Q: The target is small ribosomal subunit protein uS4, from bacteria.

Target sequence: MMRHTGPKNKISRREAMDLGLKTPGSKSQASLLRRLNVLPGQHGTRGRRKQSERSKQLREKQKLRFIFGITEKQLKGYFQKAMNIKGNTGVLLGQLLEKRLDNVVYRLGFAPTRASARQLVNHGHFTVNGRLMNIPSYKVEINDKIGFRKQKTAKIPYVETSLSSKDTLIPAWVAKEGIAGKLLAEPTSEDIEKQVNLRSVVEYYSR

Starting minibinder: MKFFEGLSKEERKKLIKILYKIVSILDKLKAIIMFEYEGEEYDDDIEELDKLISKVYKLIDEIYDLEE

This is the structural model for those sequences.
């Protein structure tokens, strides 16, 4: 697909750097994404242009990719799978994304962000049903048990902080007991990531 | 890295801070690419940045493994 260039709705390098990306594991990534989506309009400059429905749908799609840390190819793959399943495509797309191993590790509170969870999975810090699983996109199934492969991982400062946090809300579709986790149920439509309008993402790909 | 074994505890803490700053810079570059380009065109470049980020995390893990 040809990229829009020139004075269009491009996010400048300065604006992205000024948004204050924090160390890996920071929840400020959601704040950064939100700031990138709200660009000021200025006459005769790199101001925000009038948003079309296509432009809004594109922004929601890019938000989804950024939040879950996935490529365009991966997101297209999830969309195609969701289309082939009977039901609400947006909810099905969200369920496929929520069941990624990196996301489940995040939802269990084993890591403070999806980005840090992805890195811990990549580096072989977790097991699924007692076996090493280092694939962040691994689809976790109901009754799968998630565990730490090395006890030392729980002592990494950002992991230890996440594990001991009383402010972390563990969703009902997973269960945590110490450093052990389990997927209990399919995430409902209310469990799915709320920062993205999944209907808009589906509409983007349906055009 | 053998270099890490020769560092004091205080020097290791400073190095970990530097390594997290490097990850933050790479994340910023990744975010810029991801938001300026809509299609699959730069998926491979984003994956290369993810590999660099992963390598920096591996160095951080090595430093923590030296602390017993």
């Amino acid at each position: 697909m040809m990229r829009h260039t020139g004075p269009k709705n491009k996010i400048s390098r300065r604006e992205a750097m000024d948004l204050g990306l924090k160390t890996p594991g920071s929840k400020s990534q959601a704040s950064l994404l939100r700031r990138l989506n709200v660009l000021p309009g200025q006459h005769g400059t790199r101001g925000r242009r009038k948003q079309s429905e296509r432009s809004k749908q594109l922004r929601e799609k890019q938000k989804l990719r950024f939040i879950f840390g996935i490529t365009e190819k991966q997101l297209k793959g999830y969309f195609q799978k969701a289309m082939n399943i009977k039901g609400n495509t947006g909810v099905l797309l969200g369920q496929l994304l929520e069941k990624r191993l990196d996301n489940v590790v995040y939802r269990l509170g084993f890591a403070p962000t999806r980005a840090s969870a992805r890195q811990l999975v990549n580096h072989g810090h977790f097991t699924v049903n007692g076996r090493l699983m280092n694939i962040p996109s691994y689809k976790v199934e109901i009754n799968d048990k998630i565990g730490f492969r090395k006890q030392k991982t729980a002592k990494i400062p950002y992991v230890e902080t996440s594990l001991s946090s009383k402010d972390t809300l563990i969703p009902a579709w997973v269960a945590k007991e110490g450093i052990a986790g389990k997927l209990l149920a399919e995430p409902t439509s209310e469990d799915i990531e709320k920062q993205v309008n999944l209907r808009s993402v589906v509409e983007y790909y349906s055009r | 890295m053998k270099f890490f074994e020769g560092l004091s505890k205080e020097e290791r803490k400073k190095l970990i801070k530097i390594l997290y700053k490097i990850v933050s810079i790479l994340d910023k570059l990744k975010a810029i690419i991801m938001f300026e380009y809509e299609g699959e065109e730069y998926d491979d470049d984003i994956e290369e940045l993810d590999k660099l980020i992963s390598k920096v995390y591996k160095l951080i893990d090595e430093i923590y493994d030296l602390e017993e």

A: All structures and binding effects discussed here are computed predictions, not experimental measurements.

Q: What do the binder mutations K28R and E47S do?

A: They are expected to leave affinity about the same, so the starting design remains the reference. In helix 1, K28 has no steady partner, and arginine only grazes target L32. In helix 2, E47 rests against target T71, which the shorter serine hardly reaches.

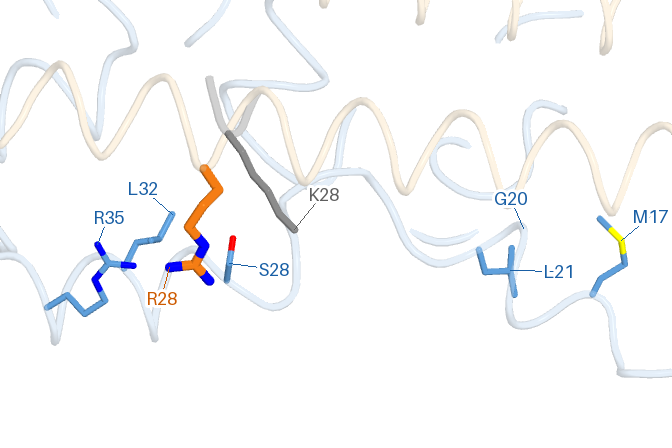
K28R near target L21, L32 and R35, with the old side chain gray, the new one orange and target residues blue. In every panel, a dashed line is a polar contact in that particular model; the text goes by what most predictions agree on, which may be fewer bonds.

Q: How about D43S and I46Y, both in helix 2?

A: The pair is expected to reduce affinity. D43 forms a salt bridge with target R65 and hydrogen bonds to the target backbone at E72 and K73, and serine keeps none of these. Position 46 only brushes R65 either way, so losing the aspartate is the likelier cause.

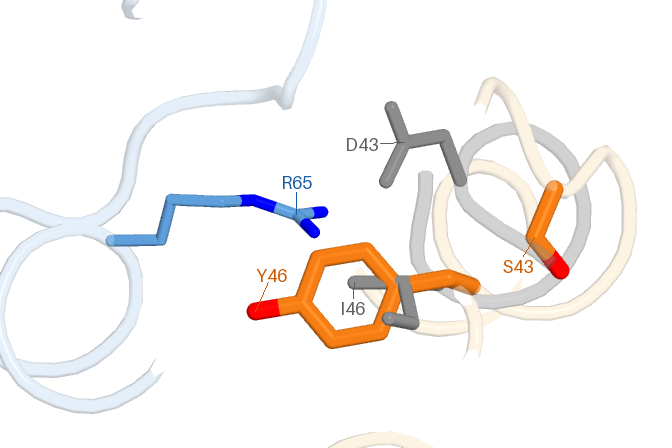
D43S and I46Y beside target R65, with the old binder overlaid on the new pose.

Q: What happens with F35L and E38D?

A: These are expected to enhance affinity, and both enter the reference. In helix 1, leucine keeps the phenylalanine's contacts with target L36, Q62 and F66 and adds L19. In the loop, E38 has a backbone hydrogen bond with target K61, whereas D38 makes a salt bridge there and hydrogen bonds with target N9 and Y204, despite approaching the negative E72. The binder repositions, gaining contacts with target P7, I11 and G69 while D43 loses its salt bridge. Either mutation could be responsible.

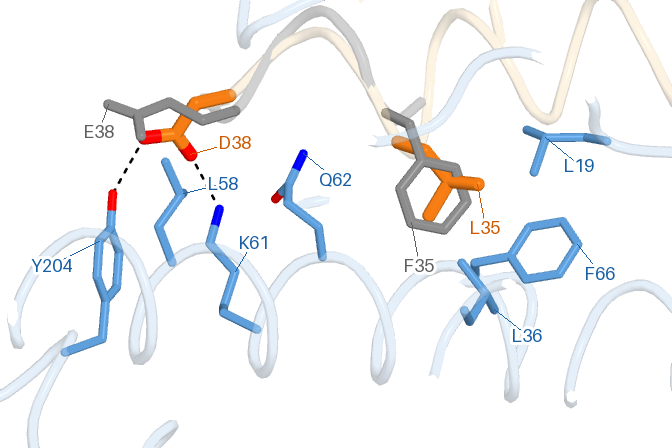
F35L and E38D among target L19, L36, K61, F66 and Y204.

Q: From there, what about S24D, L35F and Y42L?

A: Together they are expected to reduce affinity. Position 24 stays marginal, while L42 loses the tyrosine's contact with target P7. F35 trades target L19 for K63, and the binder moves off I11 and G69. The larger ring may seat helix 1 differently, though its effect is not isolated.

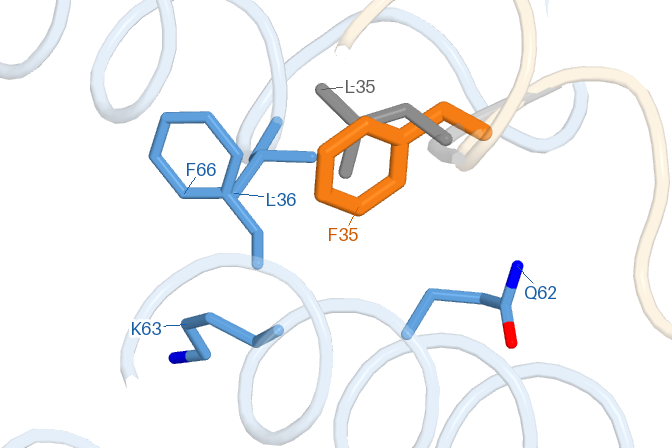
L35F with target L36, Q62, K63 and F66, the old binder superimposed on the new pose.

Q: And Y37L and D38S in the loop, with S54E in helix 2?

A: This round is expected to reduce affinity. L37 loses the tyrosine's contacts with target P7, K10, Q62 and R65. S38 gives up the bonds to target N9, K61 and Y204, and E54 lies against target Q119 instead of hydrogen bonding with H123. Each mutation removes polar contacts, so all three may contribute.

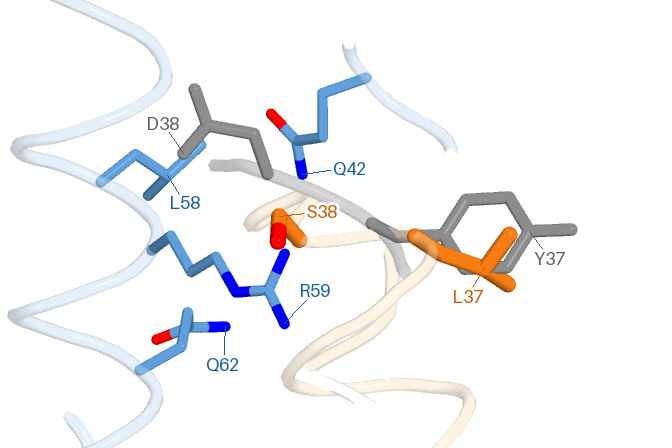
Y37L and D38S near target L58, R59 and Q62, with the old binder laid over the new pose.

Q: What comes of E47M and Y57E?

A: They are expected to reduce affinity sharply. In the reference, these helix 2 residues both meet the target, E47 at T71 and Y57 at Q119 and Y158. The mutant cannot be placed reliably, so no new contacts explain the result. Exchanging a broad aromatic surface for a charge is one plausible cost.

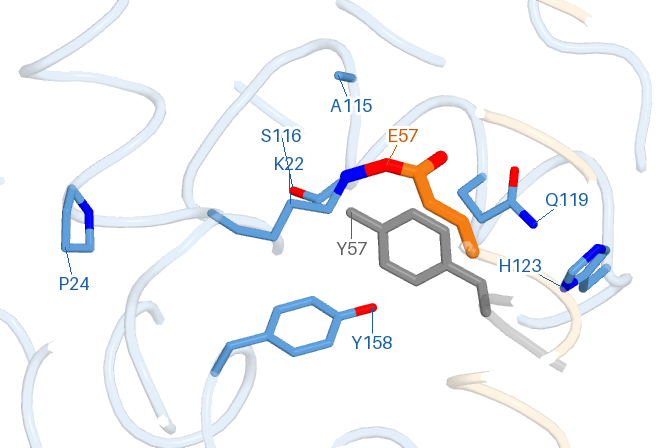
Y57E with target Q119, H123 and Y158.

Q: How does L35F fare alongside E40Y?

A: The combination is expected to reduce affinity greatly. E40, early in helix 2, lies against target E72 and K73 and pairs with the positive K76. Tyrosine cannot supply that charge and merely skims target Y204. Meanwhile F35 keeps target F66 but exchanges L19, L36 and Q62 for R59 and K63.

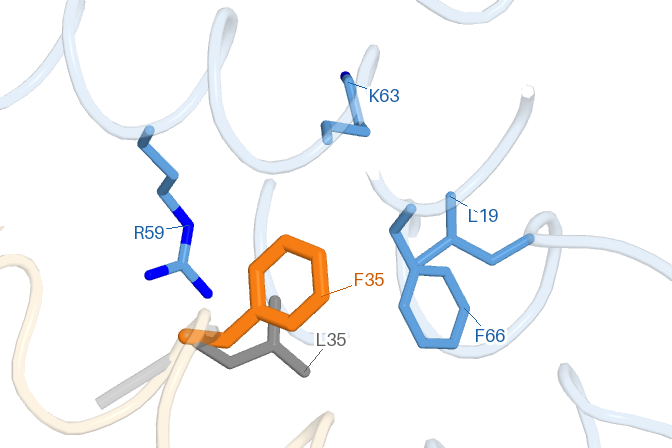
L35F among target L19, R59, K63 and F66, with the old binder overlaid on the new pose.

Q: And L35F with K21R?

A: That pair is expected to reduce affinity. Position 21 goes from no steady contact to a faint one with target L21. F35 reaches target L33 and K63 but again leaves L19, and the binder again loses I11 and G69. This recurring pattern suggests leucine fits better, although L35F never appears alone.

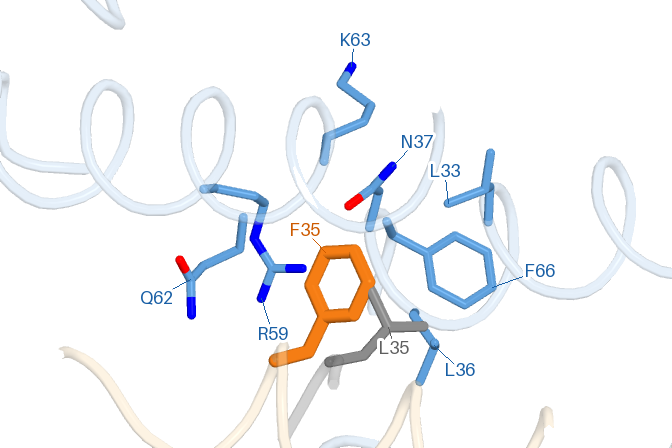
L35F surrounded by target L33, L36, Q62, K63 and F66.

Q: What do I32R and D43Q do?

A: They are expected to reduce affinity by a wide margin. In helix 1, arginine loses the hydrophobic contact between I32 and target M17. Q43 hydrogen bonds to target R65 but lets go of the backbone at E72 and K73, which probably suits a short carboxylate better than a longer, neutral amide.

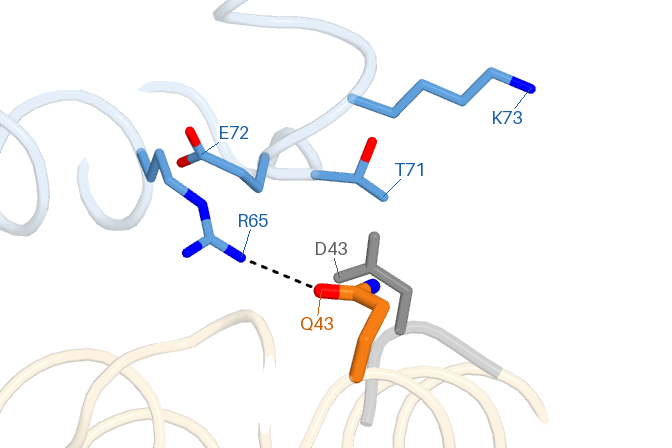
D43Q beside target R65, T71, E72 and K73.

Q: What about M34L, Y57M and E68R?

A: This set is expected to reduce affinity severely. In the reference, M34 of helix 1 lies across target R65, F66 and G69, Y57 meets target Q119 and Y158, and the terminal E68 pairs with target K152. Branching at 34, ring loss at 57 or charge reversal at 68 could each hurt, but the mutant's placement is too uncertain to tell.

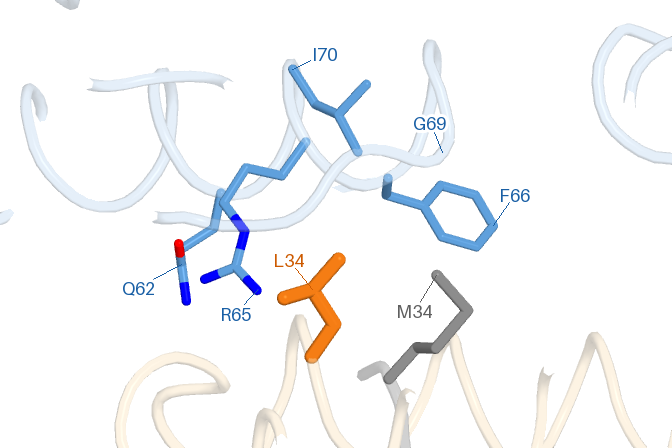
M34L with target Q62, R65, F66, G69 and I70.

Q: D27E and D61E each lengthen an acidic side chain. What follows?

A: They are expected to enhance affinity and are carried forward. In helix 1, E27 settles against target L21, which aspartate scarcely reaches. In helix 2, E61 turns glancing contacts with target H123 and H125 into packing and hydrogen bonds. The extra methylene seems to close these gaps without moving the binder.

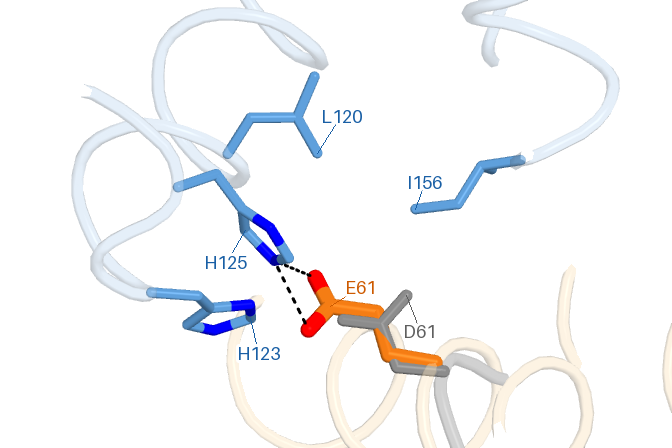
D61E near target L120, H123, H125 and I156.

Q: On that reference, how do E27N and D43E perform?

A: The two are expected to reduce affinity. N27 leaves target L21 and only brushes F66. E43 forms a salt bridge with target R65 but loses the bonds to the backbone at E72 and K73. Since glutamate keeps the charge, aspartate's length appears to matter here, though N27 may share the blame.

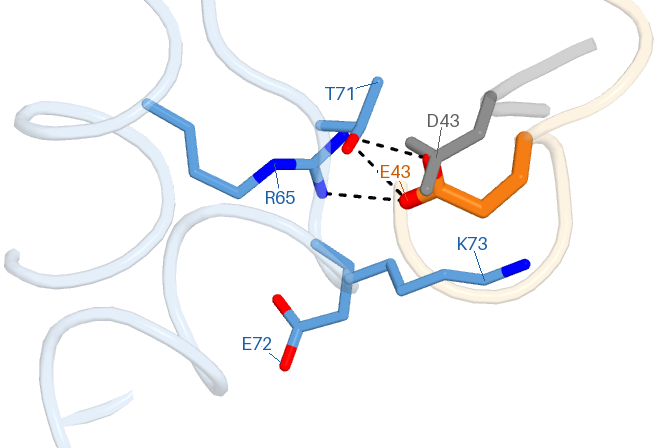
D43E alongside target R65, T71, E72 and K73.

Q: What is the effect of E40V, D50E and K58R, all in helix 2?

A: They are expected to enhance affinity, and all three join the reference. V40 still sits against target E72, K73 and K76, without the salt bridge. E50 keeps the aspartate's pairing with target R118 and adds a hydrogen bond to Q119, as binder S54 loses its own. R58 contacts target H123 much as lysine does. The contacts alone do not clearly explain the gain.

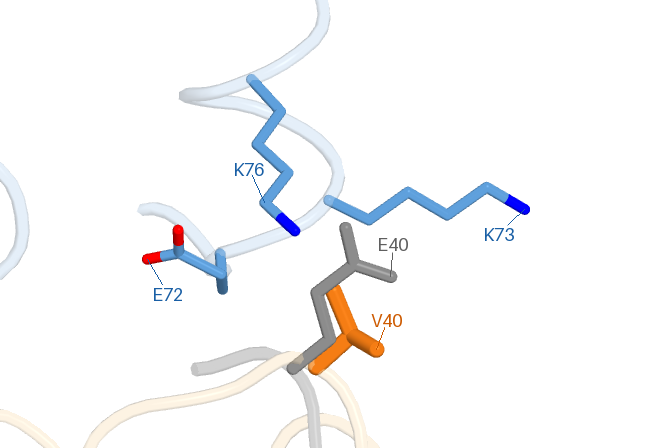
E40V with target E72, K73 and K76, the old binder superimposed on the new pose.

Q: And E36T, V40E and E61F?

A: Affinity is expected to hold roughly steady, so the reference stands. Position 36 remains peripheral, and E40 restores the salt bridge with target K76. F61 loses the hydrogen bonds to target H123 and H125 but lies against both, plus L120 and I156. Broader packing may offset the lost bonds.

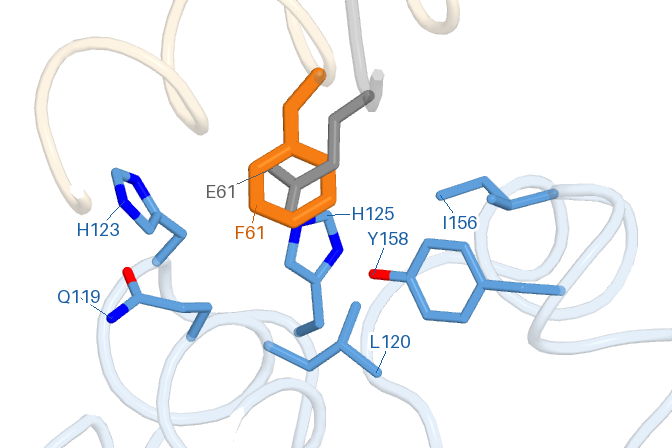
E61F among target L120, H123, H125 and I156.

Q: What about K28S, M34S and R58V?

A: These are expected to reduce affinity steeply. S34 keeps a backbone hydrogen bond with target Q62 but loses methionine's coverage of R65, F66, G69 and I70. V58 hardly reaches target H123, the arginine's partner. Position 28 goes from grazing target I11 to bonding with the backbone of M17, apparently too little to compensate.

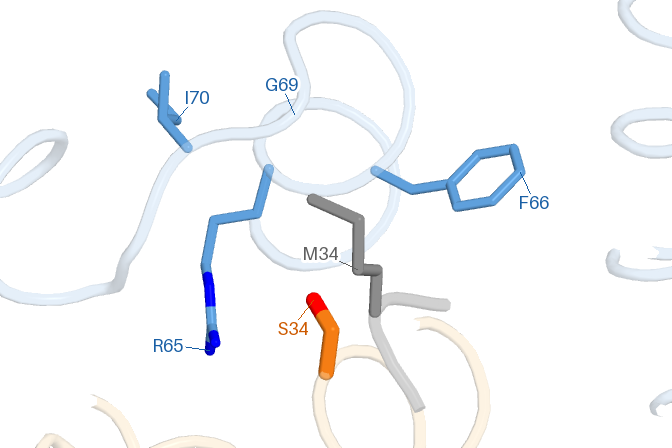
M34S beside target R65, F66, G69 and I70.

Q: Which design comes out best overall?

A: The one carrying D27E, F35L, E38D, E40V, D50E, K58R and D61E. Together they are expected to enhance affinity greatly over the start, and the interface is modelled with confidence.

Its sequence: MKFFEGLSKEERKKLIKILYKIVSILEKLKAIIMLEYDGVEYDDDIEELEKLISKVYRLIEEIYDLEE

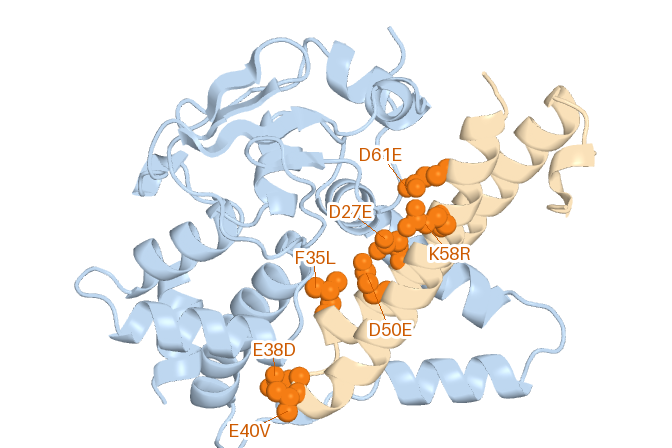
The final complex, with the target pale blue, the binder pale orange and side chains that differ from the start as orange spheres.

Q: What does this target want from a binder?

A: Every round combines mutations, so preferences at single positions are inferences. In helix 1, the predictions favor a flexible methionine at 34 and leucine rather than phenylalanine at 35, both against target F66. Around the loop they favor Y37 and short acids, with D38 facing target K61 and Y204, and D43 bonding to the target backbone at E72 and K73.

Longer acids are favored at 27, at 50 beside target R118 and Q119, and at 61 beside target H123 and H125, where phenylalanine also seems tolerated. Helix 2 does best with a small hydrogen bonder at 54, tyrosine at 57 and a long basic residue at 58, while 40 accepts valine or glutamate.

The predictions disfavor replacing M34, D43 or Y57, stripping the loop's polar contacts, or putting tyrosine at 40. They also disfavor trading the backbone bonds of D43 for a salt bridge to target R65.